Side-chain changes in a nanobody designed against a DUF2188 domain

The target is a DUF2188 domain-containing protein from unclassified Planctomycetota, possibly just one domain of it: MAERATYHVVTGEGAGWNVTQENSGQVVGSHRTKTEAILQGRDLARTHEYCLLVVHDRQGGLEKQYTYGRHPRPSPASNSGE

The starting binder is a 121-residue nanobody: EVQLVESGGGLVQPGGSLRLSCAASGRFSSLRTMGWFRQAPGKGRELVASILLNVGGRYYPDSVEGRFTISRDNAKRMVYLQMNSLRAEDTAVYYCAASRSYDVRGEYDYWGQGTQVTVSS

Modelled complex:
Amino acid sequence: MAERATYHVVTGEGAGWNVTQENSGQVVGSHRTKTEAILQGRDLARTHEYCLLVVHDRQGGLEKQYTYGRHPRPSPASNSGE
Amino acid sequence: EVQLVESGGGLVQPGGSLRLSCAASGRFSSLRTMGWFRQAPGKGRELVASILLNVGGRYYPDSVEGRFTISRDNAKRMVYLQMNSLRAEDTAVYYCAASRSYDVRGEYDYWGQGTQVTVSS
Repeated sequence: MAERATYHVVTGEGAGWNVTQENSGQVVGSHRTKTEAILQGRDLARTHEYCLLVVHDRQGGLEKQYTYGRHPRPSPASNSGE
Repeated sequence: EVQLVESGGGLVQPGGSLRLSCAASGRFSSLRTMGWFRQAPGKGRELVASILLNVGGRYYPDSVEGRFTISRDNAKRMVYLQMNSLRAEDTAVYYCAASRSYDVRGEYDYWGQGTQVTVSS
């Protein structure tokens, strides 16, 4: 069973942006703009059955997550009070 | 459980440099973010550098941008803070901290005991 892949769009050196693979920590692309990094990340994510693309802001906070592919979730128990 | 131990603090002249180290032990695989905070007398604790351990993003507030650099050595479970062009206002206790989340501005779950940095002419 293939596990979920995850890529991050994070700041790189200077004003640039990197696309990094979560498992390996490998930088798979470096770009001048965040938009270019996001576009590469989307192209990479589409090669997987189930992939997240996590976009950080310039201060390192979580800005947005995109899901590519499908991950069916079990239904929660209907009788649990929450 | 994670333990963090800082080292490398000391007394330094203005304009000087100092390198802090943070050794992480325990359940390291659960960590996503590490950072350095400082607390000067009478002030609140301030984030001065953070790094996403596996994905490599590094983040700094304006007060230290260009002077401080965070780095990591995952094989040794170490995180470093290189401090250059030090000023008197950098005098503080510096704390290493770690989080299980990818949000460098979120809450940090684990803290070291701190190391004193004193910048004095």

Residues are numbered sequentially along each chain, not by an antibody scheme. The site on the target combines strand residues, including His8, Val10, Thr20, Val54 and His56, with loops at Glu22 to Gly25 and Asp57 to Leu62. The binder meets it mainly through CDR2 and CDR3.

All structures and effects here are computed predictions, not measurements. Each round alters the reference, meaning the best design so far, and is compared with it.

Round 1 makes the change N54Y in CDR2, and the model expects improved binding. The binder's Asn54 only grazes the target's loop around Glu22. Tyr54 rests against target Glu22 and Asn23, and its backbone forms a hydrogen bond with that of Asn23. Elsewhere, binder Tyr102 gains contact with target Val54 and binder Arg105 with target Gln59, while binder Val55 leaves Glu22. The broad ring probably seats CDR2 better against the loop. This design becomes the reference.

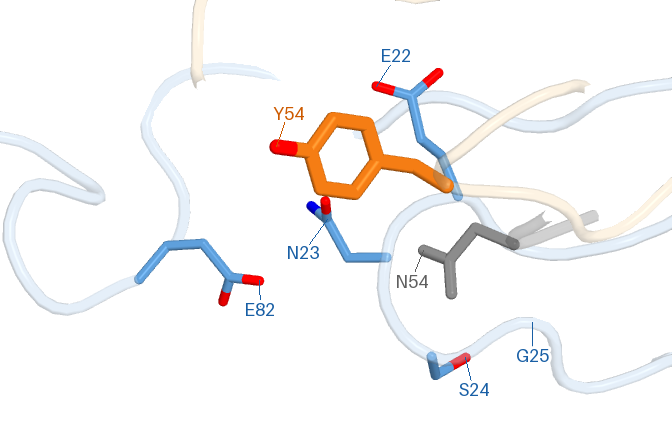
N54Y beside target Glu22, Asn23, Ser24 and Gly25, with the old side chain gray, the new one orange and target residues blue. Dashes in these pictures mark polar contacts in a single prediction; only those that persist from model to model count as bonds in the text.

Round 2 tries Y59N, also in CDR2, and computationally this binder compares unfavorably with the reference. The binder's Tyr59 lies across the target's Gln59 and Gly60, whereas asparagine reaches only Gln59. A small amide probably offers this loop too little surface. Tyr59 stays.

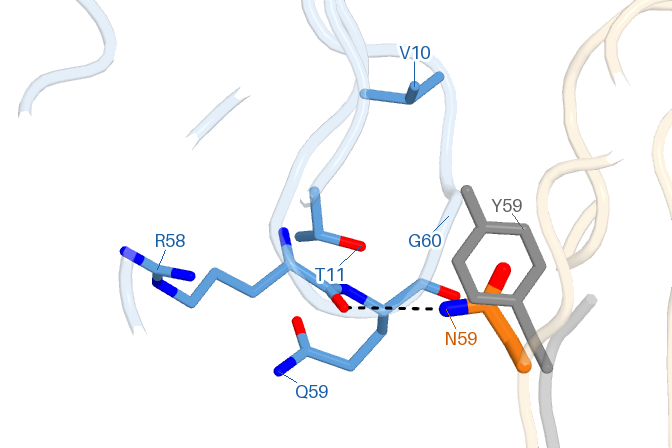
Y59N with target Arg58, Gln59 and Gly60.

With L52T in round 3, the binder's hold is predicted to loosen sharply. The binder's Leu52, in CDR2, leans on the target's His56. The variant cannot be placed reliably, so its contacts are unknown, but threonine is shorter and more polar and may fail to cover the histidine ring. Leucine is kept.

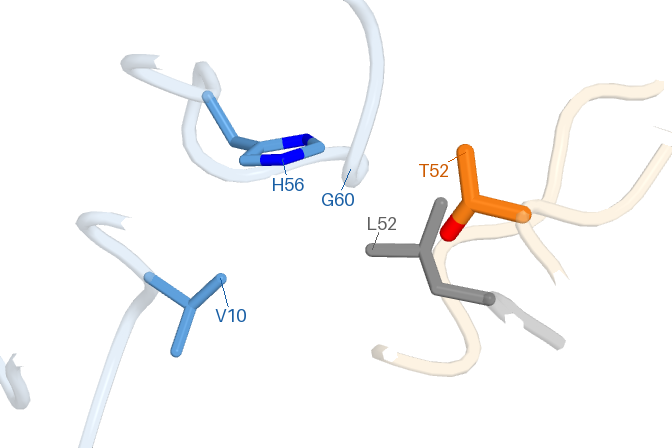
L52T with target Val10, His56 and Gly60.

Round 4 brings R105H to CDR3, and the predicted affinity sinks far below the reference. The binder's Arg105 forms a salt bridge with the target's Asp57 and touches its Gln59. The model finds no convincing complex with histidine, which is shorter and mostly uncharged at neutral pH and so is unlikely to replace that pairing. The change is dropped.

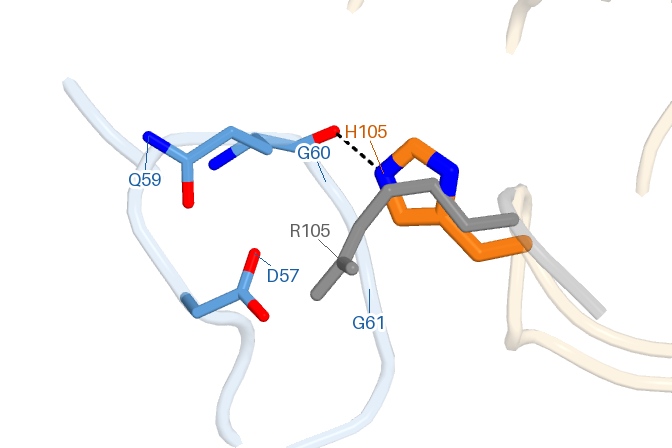
R105H with target Asp57, Gln59, Gly60 and Gly61.

After Y102R, the CDR3 change of round 5, modelled binding is better than that of the reference. The binder's Tyr102 lies against the target's His8, Val54 and Glu22, with a hydrogen bond to the glutamate. Arginine keeps the His8 and Val54 contacts and forms a salt bridge with Glu22. The binder's Arg32, in CDR1, also pairs with Glu22 and no longer sits close to the like-charged target Arg4, and binder Val55 returns to Glu22. Better charge matching is the likely benefit. The reference now carries N54Y+Y102R.

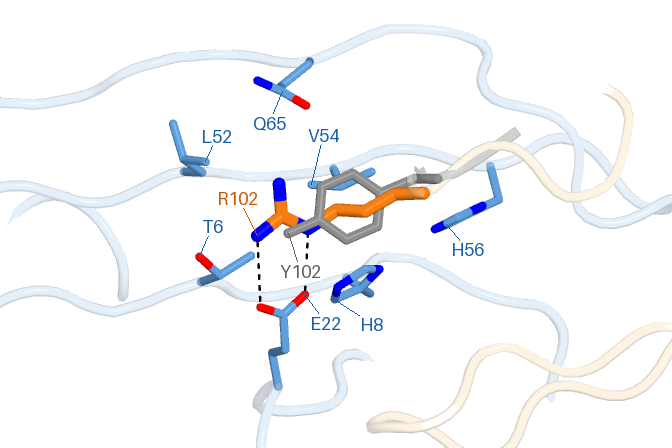
Y102R with target His8, Glu22 and Val54.

When Y54S is introduced in round 6, predicted binding is greatly weakened. Serine forms a hydrogen bond to the backbone of target Glu22, but the tyrosine's packing against Glu22 and Asn23 is gone, as is its backbone bond to Asn23. Binder Val55 also loses Glu22. A small polar contact seems a poor trade for the ring, and Tyr54 remains.

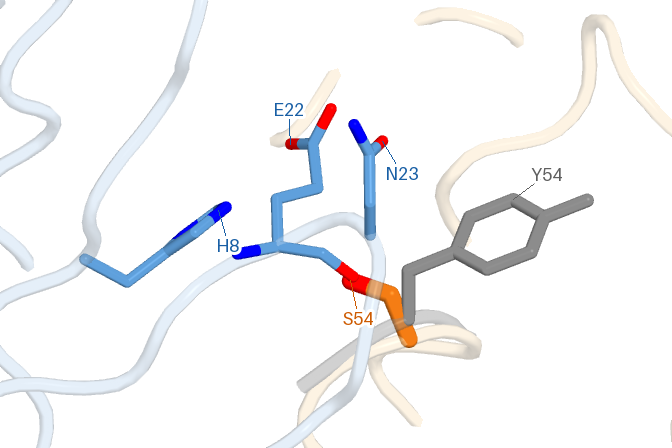
Y54S with target His8, Glu22 and Asn23.

Given D103Y in round 7, the model expects much diminished binding. The binder's Asp103, in CDR3, fits against the target's Gly61 and Leu62 and forms a hydrogen bond to the Leu62 backbone. No dependable arrangement emerges for the variant. A bulky ring plausibly cannot occupy a spot so near the target's main chain. Aspartate is retained.

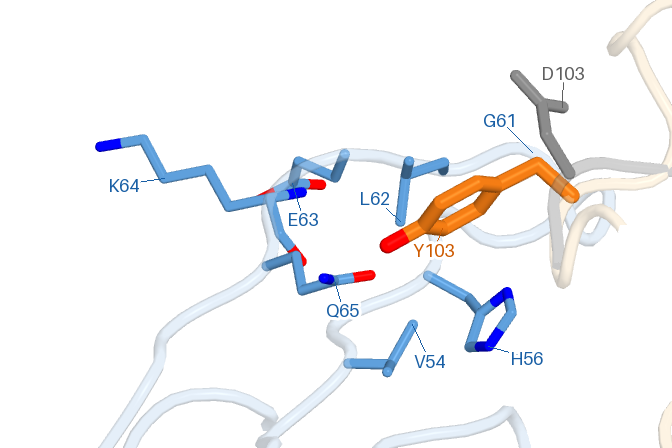
D103Y, laid onto the earlier design's pose, with target Gly61, Leu62 and Glu63.

Round 8 combines Y59F+V104N, and computationally this binder compares favorably with the reference. In CDR2, Phe59 keeps the contact with target Gln59 but gives up Gly60. In CDR3, Asn104 touches target Gly60 as valine did, and adds hydrogen bonds to the backbone of target Gln59 and Gly61. Binder Leu52 now reaches Gly60 too, and binder Arg32 settles against Glu22 as binder Val55 leaves it. An amide suits the exposed backbone of a glycine-rich loop, but neither change is tested alone, so the credit cannot be divided. Both join the reference.

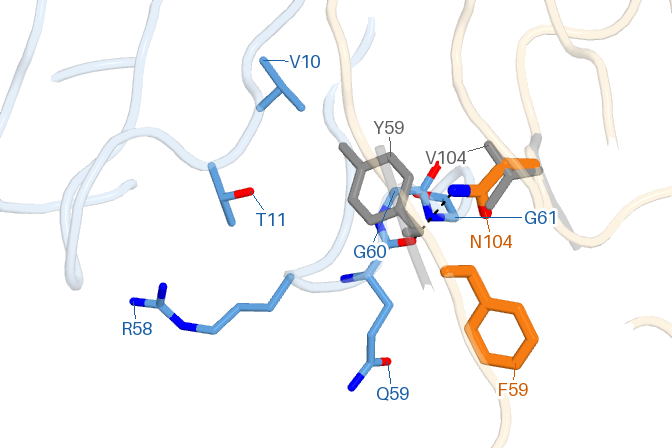
Y59F+V104N with target Gln59, Gly60 and Gly61.

With Y108F in round 9, the binder's hold is predicted to stay about the same. Neither residue at this CDR3 position makes a lasting contact with the target, which probably explains why removing the hydroxyl matters so little. The reference keeps Tyr108.

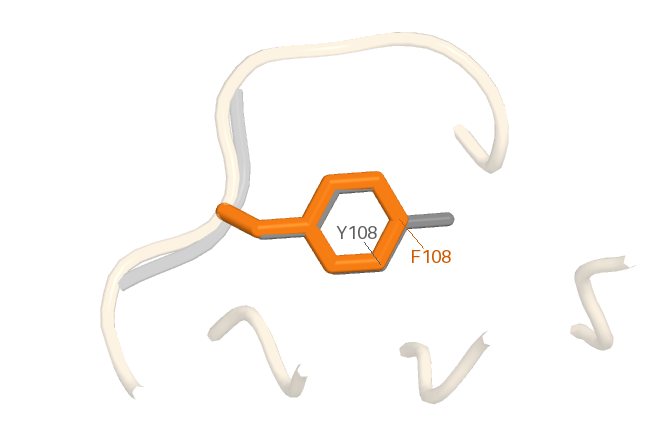
Y108F, with no target residue near enough to be drawn.

Round 10 tests Y54R, and the predicted affinity falls far below the reference. In the current reference, the binder's Tyr54 rests on target Asn23. Arginine lies against Glu22 instead, without forming a salt bridge, and binder Leu52 loses target Gly60. Placing a positive charge near this glutamate is apparently not enough, and a flexible chain may support the loop less well than a ring. The change is set aside.

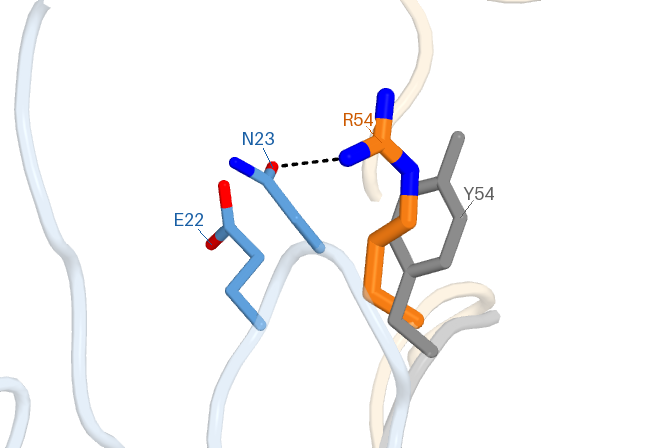
Y54R with target Glu22 and Asn23.

After D103E in round 11, modelled binding is far worse than that of the reference. Glutamate keeps the charge and adds just one methylene, yet the model cannot settle on a complex. Together with the tyrosine result, this suggests that the fit of binder Asp103 to target Gly61 and Leu62 depends on its short length. Asp103 stays.

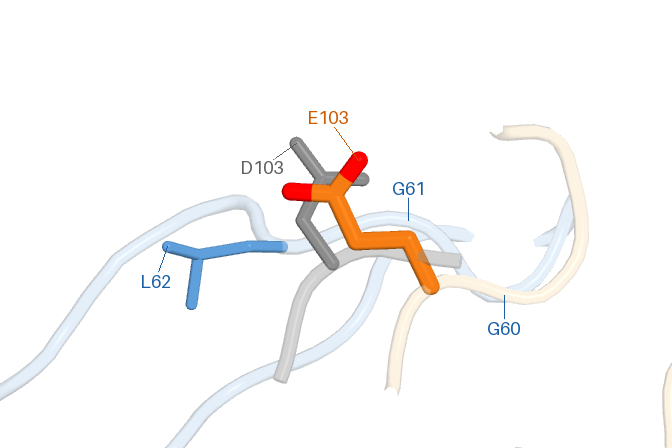
D103E with target Gly60, Gly61 and Leu62.

When G57S is introduced into CDR2 in round 12, predicted binding is strongly weakened. The binder's Gly57 only brushes target Val10 and Gly60, while serine makes fuller contact with Val10. Binder Phe59 gains target Gly60 and binder Arg105 gains Gly61, but binder Leu52 loses Gly60 and binder Arg32 no longer lies snugly against Glu22. These mixed shifts do not explain so large a drop; the loop may need a backbone shape that glycine allows. Glycine is kept.

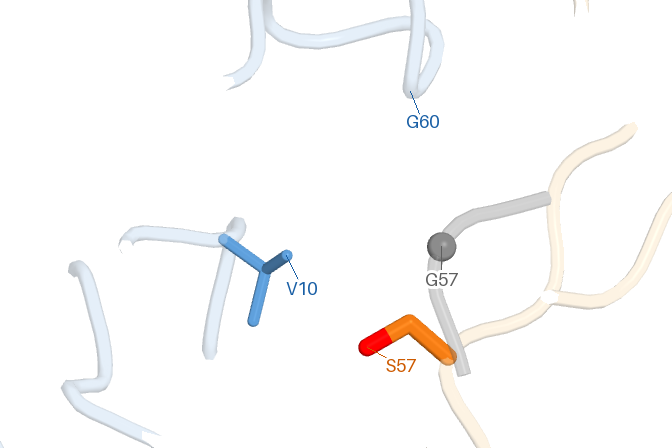
G57S with target Val10 and Gly60.

Given R102Y in round 13, which undoes the round 5 change, the model expects much diminished binding. Tyrosine still touches the target's His8, Glu22 and Val54, but a hydrogen bond replaces the salt bridge to Glu22. Binder Arg32 loses its close packing with Glu22 and again approaches target Arg4. Binder Leu52 leaves Gly60, and binder Asp103 loses its bond to the Leu62 backbone. Arg102 thus appears to help position the wider interface, and it remains.

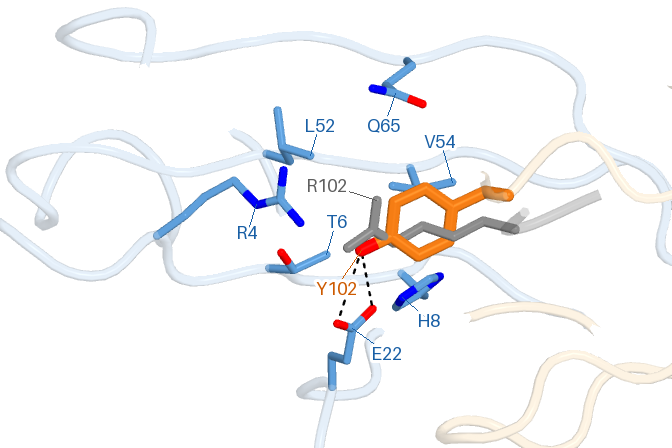
R102Y with target Arg4, His8, Glu22 and Val54.

Round 14 tries F59V, and computationally this binder compares very unfavorably with the reference. Valine touches the target's Gly60 in place of its Gln59. Binder Leu52 loses Gly60, and binder Asn104 loses its hydrogen bond to the Gln59 backbone. Since asparagine also fared worse than a ring here, the position seems to favor a broad aromatic side chain. Phe59 stays.

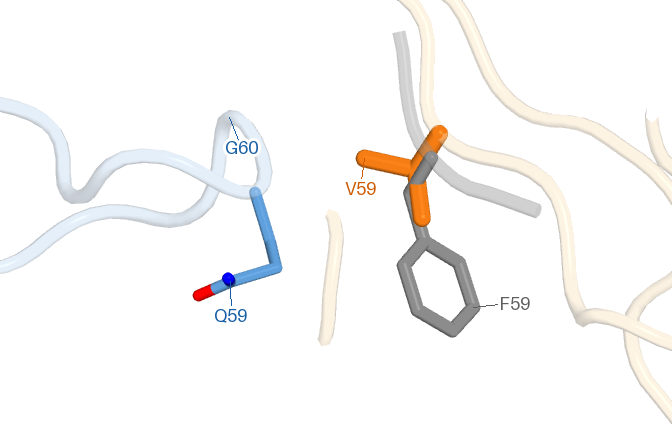
F59V with target Gln59 and Gly60.

With Y54V in round 15, the binder's hold is predicted to loosen. Valine gives up the tyrosine's contact with target Asn23 and only skims the surrounding loop. The penalty is milder than with serine or arginine, for reasons the contacts do not show, but nonpolar character alone does not seem to replace the ring. Tyr54 is retained.

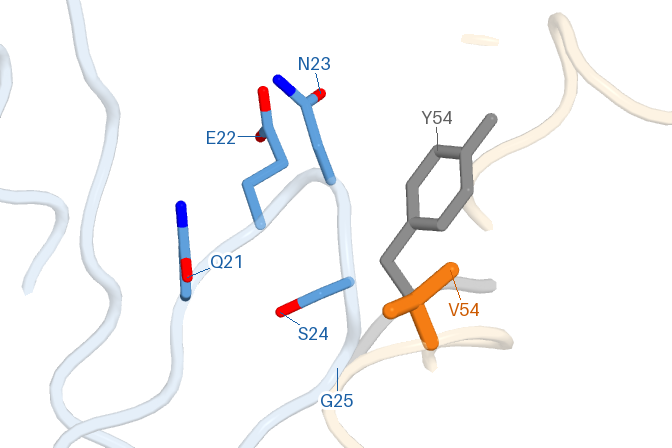
Y54V with the target loop from Gln21 to Gly25.

Round 16 pairs D103Q+R105K, and the predicted affinity sinks far below the reference. No trustworthy complex is obtained. Glutamine lengthens and neutralizes the side chain that bonds to the target's Leu62 backbone, while lysine keeps a positive charge for target Asp57 but lacks arginine's forked hydrogen-bonding group. Either change or both could be responsible, and neither is carried forward.

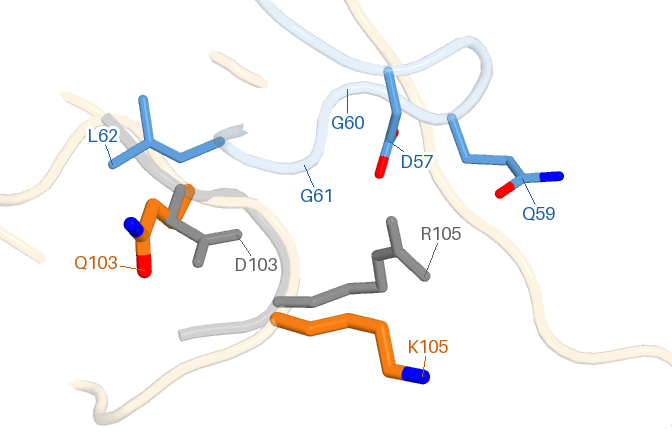
D103Q+R105K, laid onto the earlier design's pose, with target Asp57, Gly61 and Leu62.

After R102E in round 17, modelled binding is far worse than that of the reference, and the binder's placement is uncertain. The change puts a negative charge where arginine pairs with the target's Glu22, so repulsion is a likely cause. Arg102 stays.

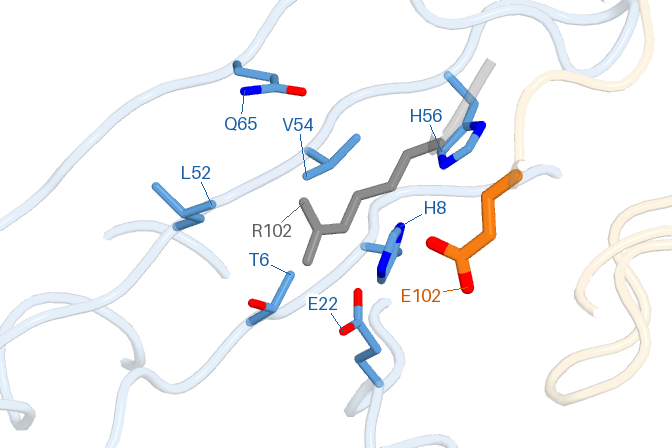
R102E with target His8, Glu22 and Val54.

When R102G is introduced in round 18, predicted binding is again greatly weakened, with no reliable complex. Glycine brings no repelling charge, so simply losing the arginine appears to be costly. It leaves no side chain to pair with target Glu22 or cover target His8 and Val54, and it may make CDR3 floppier. The reference is unchanged.

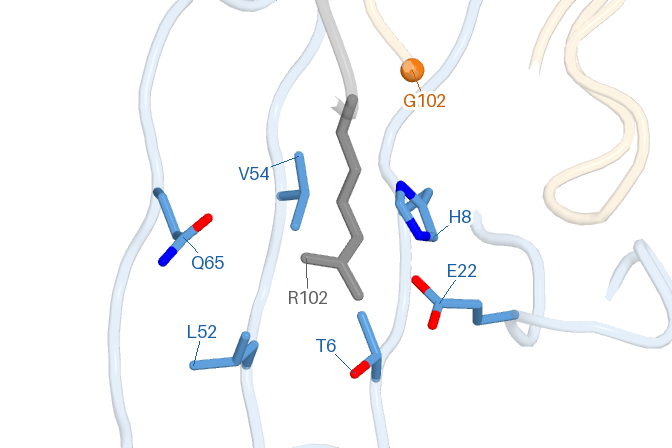
R102G with target His8, Glu22 and Val54.

Given R58T in round 19, the model expects much diminished binding and cannot place the binder with confidence. The binder's Arg58, in CDR2, has only a glancing contact with the target's Gln59, so the contacts do not explain the result. An effect on the shape of CDR2 is possible. Arginine is kept.

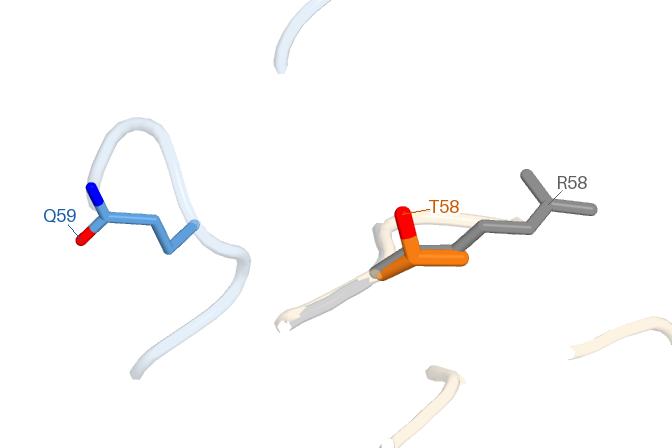
R58T, laid onto the earlier design's pose, with target Gln59.

The best design overall is the one from round 8, carrying N54Y+Y59F+Y102R+V104N. It is predicted to bind far better than the starting nanobody, with a confidently modelled interface.

Its sequence is: EVQLVESGGGLVQPGGSLRLSCAASGRFSSLRTMGWFRQAPGKGRELVASILLYVGGRFYPDSVEGRFTISRDNAKRMVYLQMNSLRAEDTAVYYCAASRSRDNRGEYDYWGQGTQVTVSS

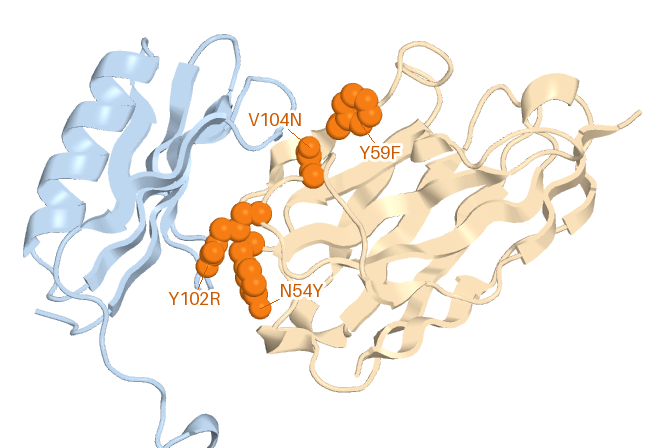
The whole final complex, with the target pale blue, the binder pale orange and side chains that differ from the start shown as orange spheres.

Against this target, the predictions favor a binder that grips both loops and covers the strands between them. At the Glu22 loop, they favor arginine at binder position 102, long enough to lie over target His8 and Val54 while pairing with Glu22, supported by binder Arg32. Tyrosine is the best residue tried at binder position 54, against target Asn23. Over the strands, binder Leu52 supplies a nonpolar contact to target His56, and binder Val55, never varied, covers target His8, Val10 and Thr20.

At the loop from Asp57 to Leu62, the predictions favor a short aspartate at binder position 103 for the Leu62 backbone, arginine at 105 for target Asp57, and an aromatic ring at 59 against target Gln59. Asparagine at binder position 104 adds backbone hydrogen bonds, though its benefit is seen only together with Phe59.

The changes to avoid, by these predictions, are shrinking the binder's side chains at 52, 54 or 59, putting arginine at 54, lengthening the side chain at 103, and giving up the positive charge at 102 or 105. Binder Gly57 and Arg58 are also best left alone, since replacing either is predicted to be costly even though they scarcely meet the target.